# Substitutions in an antibody Fv against a KilA-N domain protein

The target is a KilA-N DNA-binding domain-containing protein from Pseudomonadaceae.

Target sequence: MSTVDPITFAGTETLSLRQLDELNGLPKGTNFRWFKVCEADLVERVDYFLLPADEHQELIDRLKADGRIYPSTRHLLLLTRRGYQQLRQRSLS

Starting Fv, numbered sequentially along each chain: VH: EVQLQQSGAELVRPGALVKLSCKASGFTFTKYIMHWVKQRPEQGLELIGWIVAKDGYTIYDPKFQDKASITADTSSNTAYLQLSSLTSEDTAVYYCARDGTKNNLYWGQGTTLTVSS VL: DIKMTQSPSSMSASLGESVTITCKASRDLLNEFSWYQQKPWKSPKTLIYYAKRLADGVPSRFSGSGSGQDYSLTISSLESDDTATYYCLQTYILLLTFGSGTKLELK

Co-folded model of the target and the binder:
């Protein structure tokens, strides 16, 4: 049984890399590696948000405390539904 | 260098249709969002809407839903704003702006549209 | 939907003075906030992004402050070249909202 507690950002429900890895039963870092392969095909603020630590440290600290992101997170990467769908399509190729 | 080159000024009659263009250079066109913004002296700056150049996905401010149509052509790296059923309220300067990485917008030079009988 | 309340709507000041323009948002913007300068017949020019970061080529007499819902632009040591209209902009959501503008004139 798995449940997902999405992260709302910019009026949009998103999932962190940790949430995506755990939802799919994948090792830590799997969705990050897929993101890096697909990044050129993704649109920032539509498919994903990259939130710099120096501007979002309070949010990052809260999400670490809640366990929704990895403790090692420095810059926060959040995927929208559209972004995850594109990531998944690329990973099946 | 990021550049957005907008089409020239337009003088048009009420009821007509106009298509304004914004040609992009100096960046990967398909990676970014292009905004269109209307400016009238007494109304300030108003967002019309935006487009994902890669696939044509668009969102409009509700005020412009029935007025504007935003498109993009990836073969020419050009975004377009089409305005229909023109009235004097459409007389304005129209800007395109690329939504930048790290929230830094890059603006075109603007296109003046005058709707006159 | 994010409302931006900018004040004052206009101001006059003398060369060498400092002025402060304020902008209040209807919600926490998490510093996704910018200040723009627009001179007559020109497109807007970025002054400050991420609430406090000075854009390339902008003189250091411009500074941004604030966080959350309340943001300010301070222009110190005013020069004649600073005659312009200043706008705040929220970039937290893609349906961008601009402040109403502050017209700055030098006496």
């Amino acid at each position: 049984m798995s449940t997902v507690d999405p992260i709302t950002f910019a009026g949009t429900e998103t999932l962190s890399l940790r949430q995506l890895d755990e939802l799919n039963g994948l090792p830590k870092g799997t969705n990050f590696r897929w993101f890096k392969v697909c990044e050129a095909d993704l649109v920032e603020r539509v498919d994903y948000f990259l939130l710099p630590a120096d501007e979002h440290q309070e949010l990052i600290d809260r999400l670490k405390a809640d366990g929704r992101i990895y403790p090692s997170t420095r810059h926060l990467l959040l995927l929208t539904r559209r972004g995850y769908q594109q990531l998944r399509q690329r990973s099946l190729s | 260098e990021v550049q957005l080159q907008q089409s020239g000024a337009e003088l048009v009659r009420p009821g007509a249709l106009v298509k304004l263009s914004c040609k992009a250079s100096g960046f990967t066109f398909t990676k970014y969002i292009m905004h269109w913004v209307k400016q009238r002296p007494e109304q300030g700056l108003e967002l019309i809407g935006w487009i994902v150049a890669k696939d044509g996905y668009t969102i409009y401010d509700p005020k412009f839903q029935d007025k504007a149509s935003i498109t993009a052509d990836t073969s020419s790296n050009t975004a377009y704003l089409q305005l229909s059923s023109l009235t004097s309220e459409d007389t304005a300067v129209y800007y395109c702006a690329r939504d930048g990485t790290k929230n830094n917008l890059y603006w075109g030079q603007g296109t003046t549209l005058t709707v006159s009988s | 939907d994010i409302k931006m309340t900018q004040s004052p709507s206009s101001m006059s000041a003398s060369l060498g003075e400092s002025v402060t323009i304020t902008c209040k948002a209807s919600r926490d913007l998490l510093n996704e906030f910018s200040w723009y300068q627009q001179k007559p017949w020109k497109s807007p020019k970025t002054l400050i992004y991420y609430a406090k970061r000075l854009a390339d080529g902008v003189p250091s007499r411009f500074s941004g402050s604030g966080s959350g819902q309340d943001y300010s632009l301070t222009i110190s040591s005013l020069e004649s070249d600073d005659t312009a209209t200043y706008y705040c902009l929220q970039t937290y959501i893609l349906l961008l909202t601009f402040g109403s503008g502050t017209k700055l004139e030098l006496k």

All structures and outcomes here are computed predictions of the binding interface, not measurements.

## CDR-H2 and target Arg82

Trial 1 changes heavy-chain Lys54 to Gln. The lysine hydrogen-bonds to target Gln86 and the Asp41 backbone, but lies near the like charge of target Arg82. The score is essentially unchanged, so the starting design remains the baseline. Glutamine keeps only the backbone bond, while heavy-chain Tyr57 gains contact with target Val46. Relief of repulsion may offset the lost bond.

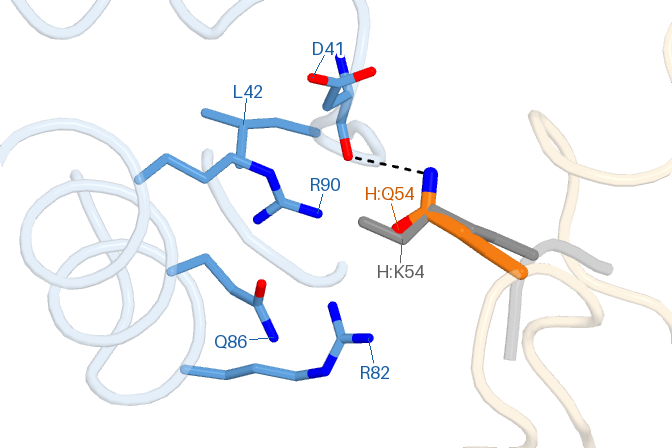
Heavy-chain Lys54 to Gln near target Asp41, Arg82 and Gln86, with the old side chain gray, the new one orange and target residues blue. Dashes in these pictures mark polar contacts in a single prediction; the text follows the consensus of the predictions, so the two can differ.

Trial 2 changes heavy-chain Asp55 to Asn, at a residue that forms a salt bridge with target Arg82. A large predicted loss follows, and the baseline stands. The complex can no longer be modelled reliably. Because asparagine is similar in size but neutral, the negative charge is probably what matters.

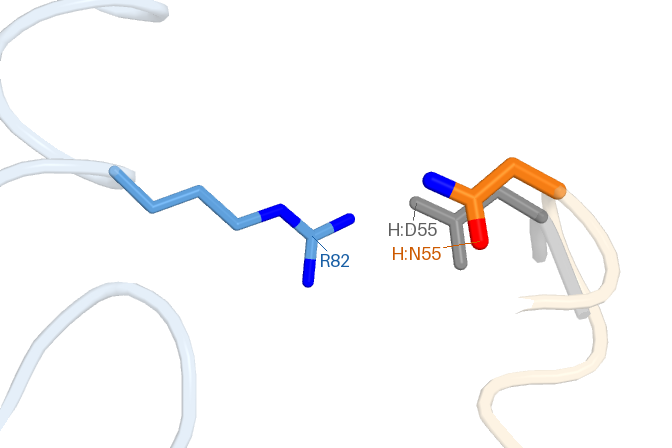
Heavy-chain Asp55 to Asn beside target Arg82.

## The CDR3 loops and their neighbors

Trial 3 combines heavy-chain Asn103 to His with light-chain Thr91 to Ile. The asparagine only grazes target Arg45, to which the threonine hydrogen-bonds through its backbone. The pair is computed to be favorable and enters the baseline. Histidine packs against Arg45, and isoleucine preserves the backbone bond. Closer packing may explain the gain, but neither substitution can be credited alone.

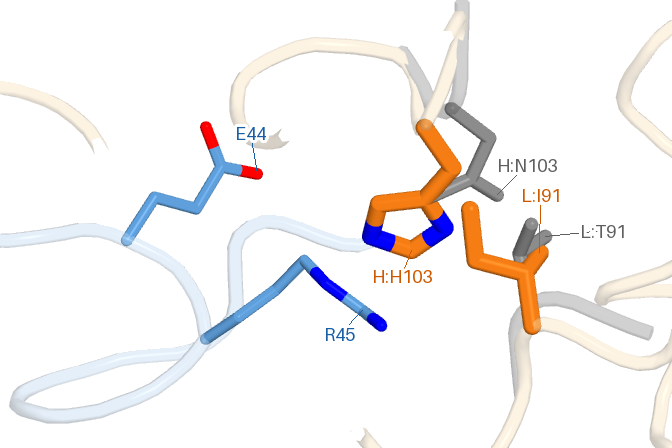
Heavy-chain Asn103 to His and light-chain Thr91 to Ile near target Glu44 and Arg45.

Trial 4 changes light-chain Tyr92 to Trp. The tyrosine rests against target Phe9 and Ala10 and hydrogen-bonds to the Ala10 backbone. The variant is inferior by the score and is dropped. Tryptophan retains the packing but not the bond, suggesting a role for the tyrosine hydroxyl. Heavy-chain Val52 also loses contact with target Val43.

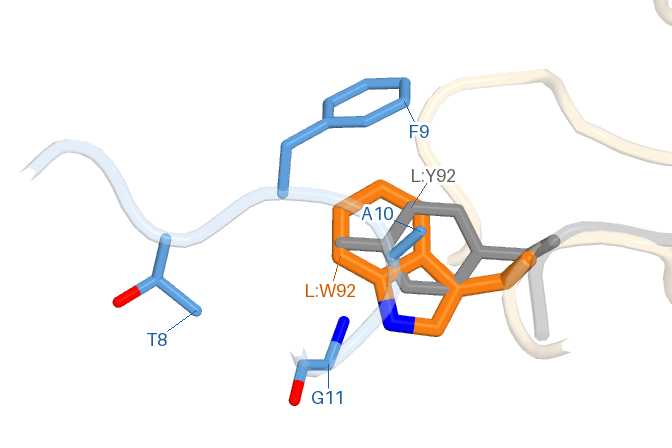
Light-chain Tyr92 to Trp beside target Phe9 and Ala10.

Trial 5 pairs heavy-chain Asp55 to Gln with light-chain Tyr50 to Asn in CDR-L2. The aspartate bridges to target Arg82, and the tyrosine lies against target Pro52 and Glu55. Together they are predicted to diminish binding sharply, and neither is kept. No dependable binding geometry emerges. Neutralizing Asp55 could account for this, as in trial 2, so the effect of Asn50 is unknown.

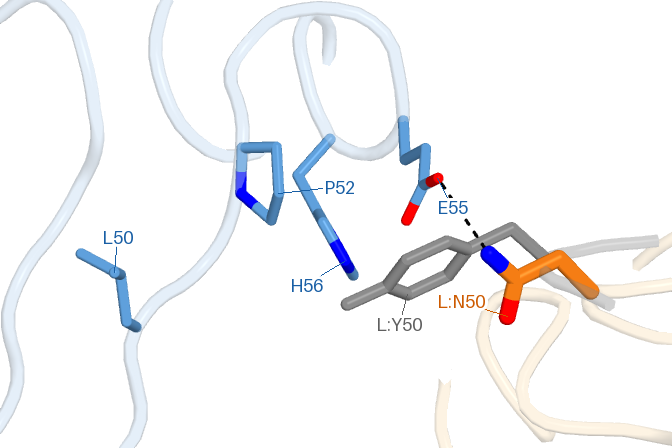
Light-chain Tyr50 to Asn near target Pro52, Glu55 and His56.

Trial 6 changes heavy-chain Gly100 to Asp, where the glycine just brushes target Glu44 and Arg45. This is computed to be unfavorable and is set aside. Aspartate finds no stable partner, despite the nearby arginine. Heavy-chain Val52 leaves target Val43, and light-chain Leu30 and Asn31 lose hydrogen bonds to target His56 and Glu55, respectively. The loop may need glycine's small size or flexibility.

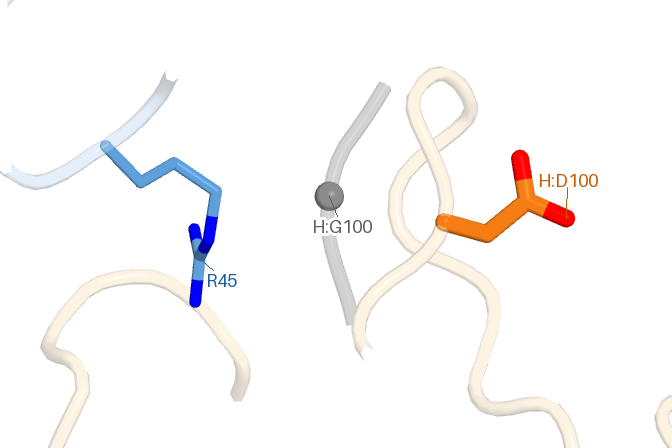
Heavy-chain Gly100 to Asp near target Arg45.

## CDR-L1, CDR-H1 and CDR-L2

Trial 7 changes light-chain Glu32 to Tyr. The glutamate contacts target Phe9 and hydrogen-bonds to target His56. The substitution is predicted to boost binding and joins the baseline. Tyrosine keeps the bond and packs against both rings, probably a better match for this aromatic patch. Heavy-chain His103 now packs against and hydrogen-bonds to target Glu55, whose backbone also bonds to light-chain Tyr50. The Val52, Leu30 and Asn31 contacts lost in trial 6 vanish here too, so their loss need not be decisive.

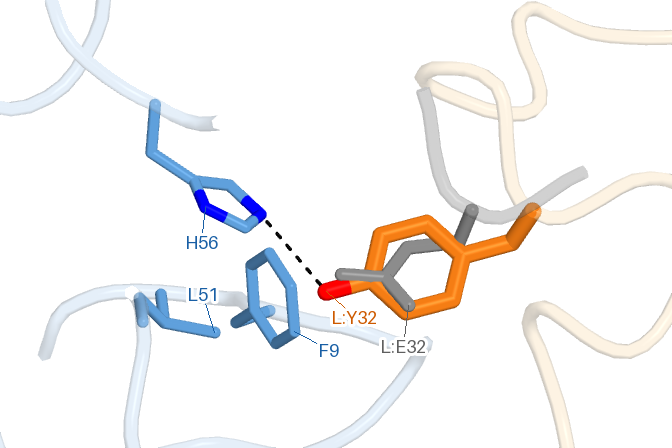
Light-chain Glu32 to Tyr among target Phe9, Leu51 and His56.

Trial 8 changes heavy-chain Lys31 to Leu. The lysine hydrogen-bonds to the backbone of target Glu39 and Leu42 and touches Ala40. The result is far inferior by the score, so lysine stays. Leucine contacts target Ala40 and Asp41 but has no side-chain donor for backbone carbonyls, the likely cause. Heavy-chain contacts also shift: Tyr57 gains packing, His103 moves from target Glu55 to Arg45, and Asp99 stops packing against that arginine.

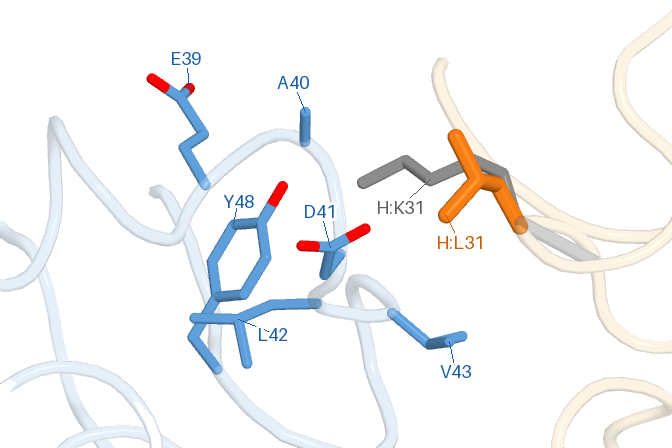
Heavy-chain Lys31 to Leu near target Glu39, Ala40, Asp41 and Leu42.

Trial 9 changes light-chain Tyr50 to Phe. The tyrosine packs against target Glu55 and hydrogen-bonds to its backbone. There is a predicted gain, and Phe50 is carried forward. The ring still packs, but the bond is gone. The hydroxyl may cost more to strip of water than its bond repays, though the contacts alone do not explain the gain.

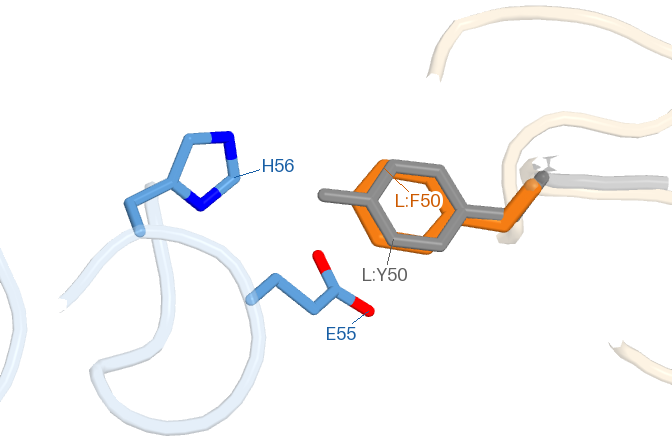
Light-chain Tyr50 to Phe beside target Glu55 and His56.

## Side chains facing the target's loops

Trial 10 changes light-chain Tyr92 to Arg, replacing the ring that covers target Phe9 and Ala10 and bonds to the Ala10 backbone. This is computed to be strongly unfavorable and is discarded. The Fv has no reliable modelled placement on the target. A flexible, charged side chain probably suits this nonpolar patch poorly.

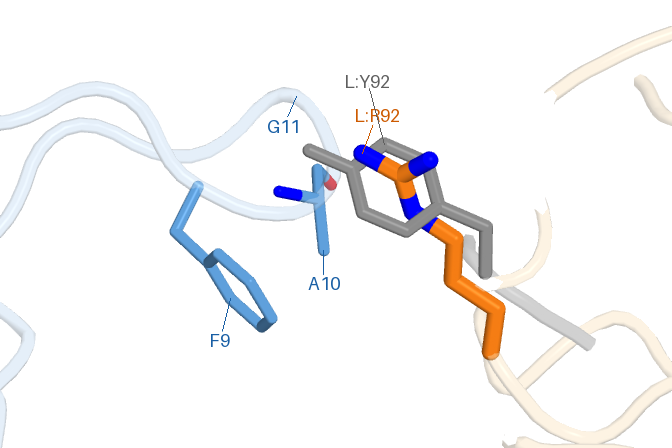
Light-chain Tyr92 to Arg near target Phe9, Ala10 and Gly11.

Trial 11 changes heavy-chain Lys54 to Arg, with the lysine still bonded to target Gln86 and the Asp41 backbone. Predicted binding holds level, as does the baseline. Arginine keeps the backbone bond, packs against Asp41 and forms a salt bridge with target Asp47, but loses Gln86 and approaches target Arg82. These effects may cancel.

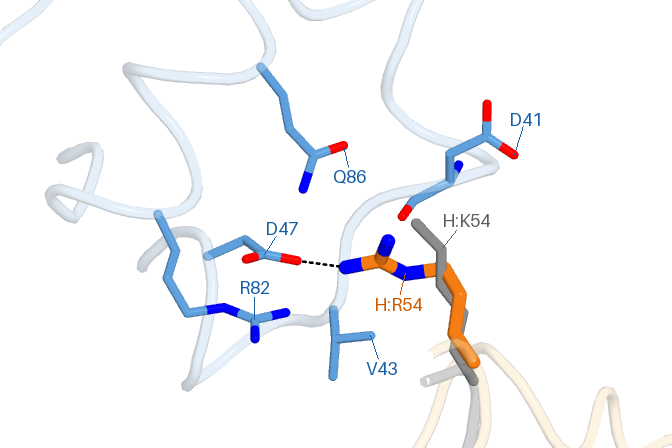
Heavy-chain Lys54 to Arg among target Asp41, Asp47, Arg82 and Gln86.

Trial 12 changes light-chain Ile91 to Trp, at the residue whose backbone bonds to target Arg45. The predicted loss is large, and isoleucine is retained. The backbone bond survives, but heavy-chain His103 loses its hold on target Glu55. The bulky indole may crowd the neighboring CDR-H3 loop.

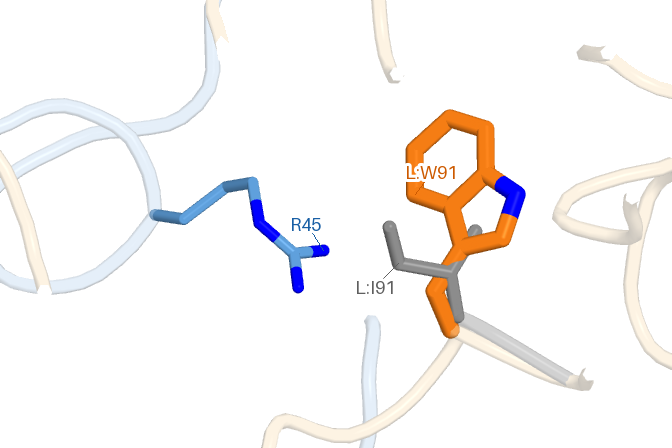
Light-chain Ile91 to Trp beside target Arg45.

## The light-chain face

Trial 13 changes light-chain Arg53 to Trp. The arginine lies against target Glu55 and forms a salt bridge with it. The substitution is predicted to diminish binding and is not adopted. Tryptophan makes no lasting target contact, suggesting that bulk cannot replace positive charge at this acidic edge.

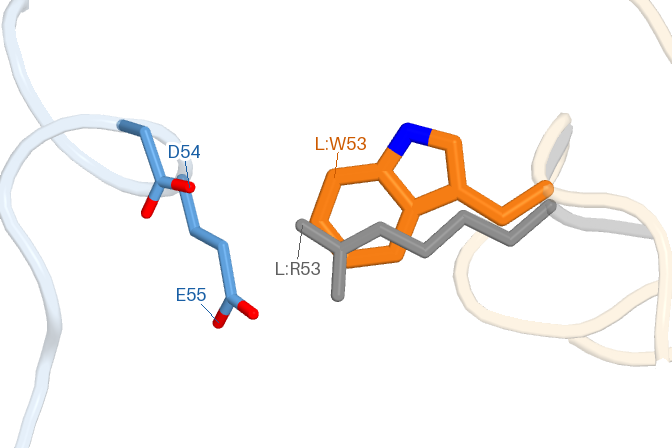
Light-chain Arg53 to Trp near target Asp54 and Glu55.

Trial 14 tests light-chain Tyr92 to Trp on the current baseline, where tyrosine still packs on target Phe9 and Ala10 and bonds to the Ala10 backbone. It is again inferior by the score and is dropped. Light-chain Leu30 loses target Phe9, while heavy-chain Lys31 gains packing on target Leu42. The Ala10 bond disappears in both backgrounds, making it the likeliest shared cause.

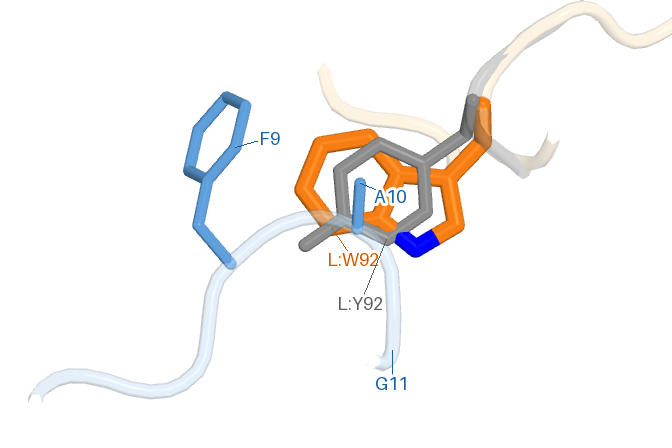
Light-chain Tyr92 to Trp near target Phe9, Ala10 and Gly11.

Trial 15 changes light-chain Lys52 to His, at a position with no persistent target contact. The effect is computed to be neutral, and the baseline is unaltered. Histidine does not engage the target either, which probably explains the indifference.

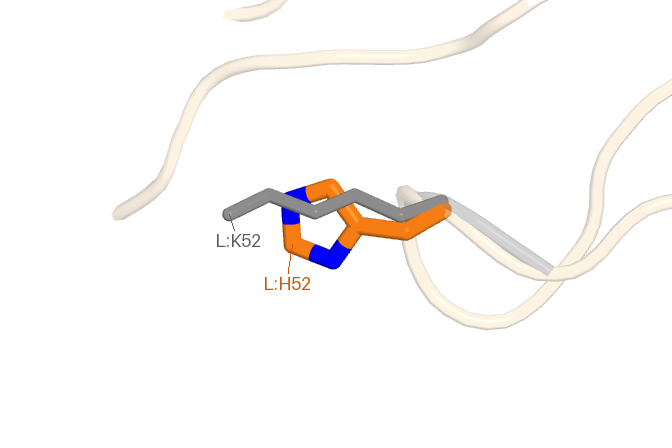
Light-chain Lys52 to His, with no target residue close enough to draw.

Trial 16 changes light-chain Tyr32 to Arg. The tyrosine packs against target Phe9 and His56 and hydrogen-bonds to the latter. A steep predicted loss leaves tyrosine in place. Arginine keeps the bond and the Phe9 contact, as glutamate did, but does not pack on His56. Heavy-chain His103 also releases target Glu55, and light-chain Arg53 no longer packs against it. The ring seems to support this whole cluster.

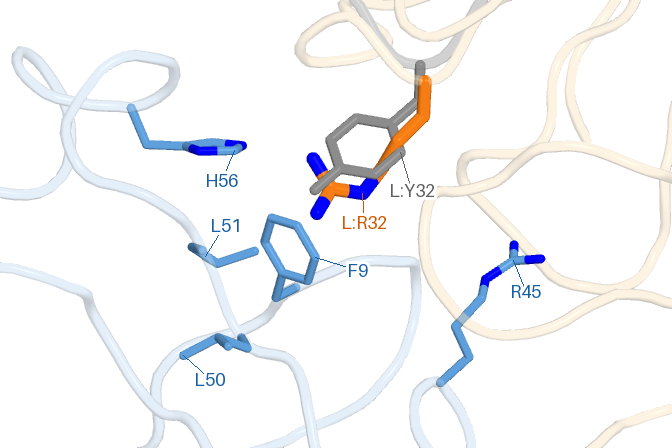
Light-chain Tyr32 to Arg near target Phe9, Arg45 and His56.

## The heavy-chain rim

Trial 17 changes heavy-chain Thr101 to Ala, where threonine only skims target Glu44. The score hardly moves, and the baseline is kept. Alanine has no consistent contact, so the threonine's probably contributes little.

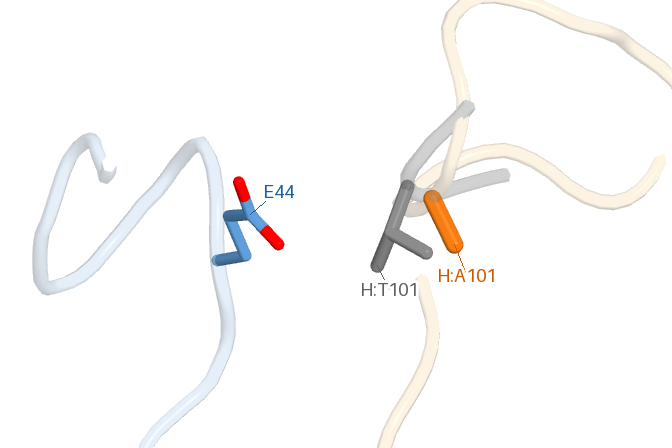
Heavy-chain Thr101 to Ala near target Glu44.

Trial 18 changes heavy-chain Tyr57 to Val, at a residue in marginal contact with target Arg82. This is computed to be unfavorable and is not kept. Valine's contact is equally slight, but heavy-chain Ile33 and Trp50 lose their packing on target Val43 and Val46, respectively. The tyrosine may brace those neighbors.

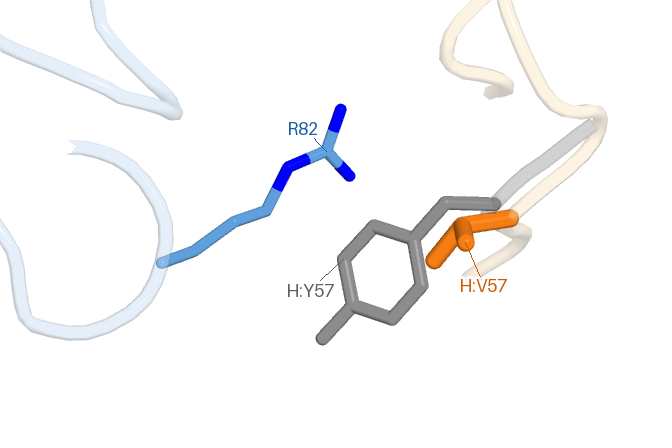
Heavy-chain Tyr57 to Val near target Arg82.

## What the target wants from a binder

The best design is the baseline from trial 9, carrying heavy-chain Asn103 to His and light-chain Glu32 to Tyr, Tyr50 to Phe and Thr91 to Ile. It is far superior to the start by the score, and its interface is predicted with confidence.

Final sequence: VH: EVQLQQSGAELVRPGALVKLSCKASGFTFTKYIMHWVKQRPEQGLELIGWIVAKDGYTIYDPKFQDKASITADTSSNTAYLQLSSLTSEDTAVYYCARDGTKHNLYWGQGTTLTVSS VL: DIKMTQSPSSMSASLGESVTITCKASRDLLNYFSWYQQKPWKSPKTLIYFAKRLADGVPSRFSGSGSGQDYSLTISSLESDDTATYYCLQIYILLLTFGSGTKLELK

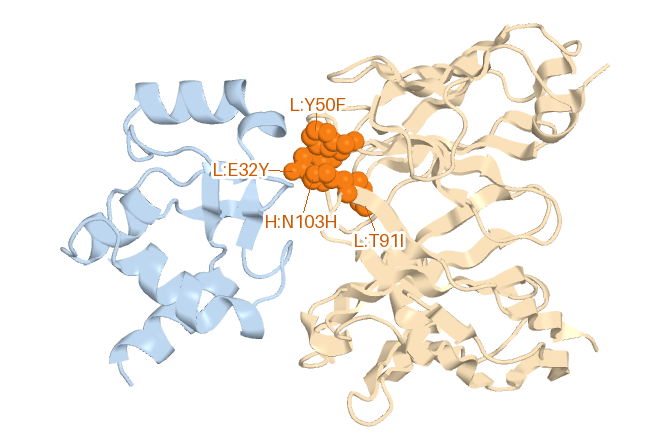
The final complex, with the target pale blue, the binder pale orange and side chains that differ from the start as orange spheres.

On the heavy chain, the predictions favor a negative charge at position 55 for target Arg82 and a donor such as Lys31 for the backbone of target Glu39 and Leu42. Ile33, Trp50 and Val52 cover target Val43 and Val46, apparently supported by Tyr57, and Asp99 pairs with target Arg45, though of these only Tyr57 is varied.

On the light chain, they favor tyrosines at positions 32 and 92, combining ring packing with hydrogen bonds around target Phe9, Ala10 and His56. Target Glu55 is best met by light-chain Phe50 and a positive Arg53, joined by heavy-chain His103, which is assessed only together with light-chain Ile91.

The predictions disfavor neutralizing heavy-chain Asp55, putting a nonpolar residue at heavy-chain 31 or aspartate at heavy-chain 100, and placing arginine at light-chain 32 or 92 or tryptophan at light-chain 53, 91 or 92. Heavy-chain 54 and 101 and light-chain 52 tolerate the substitutions tried, without a predicted gain.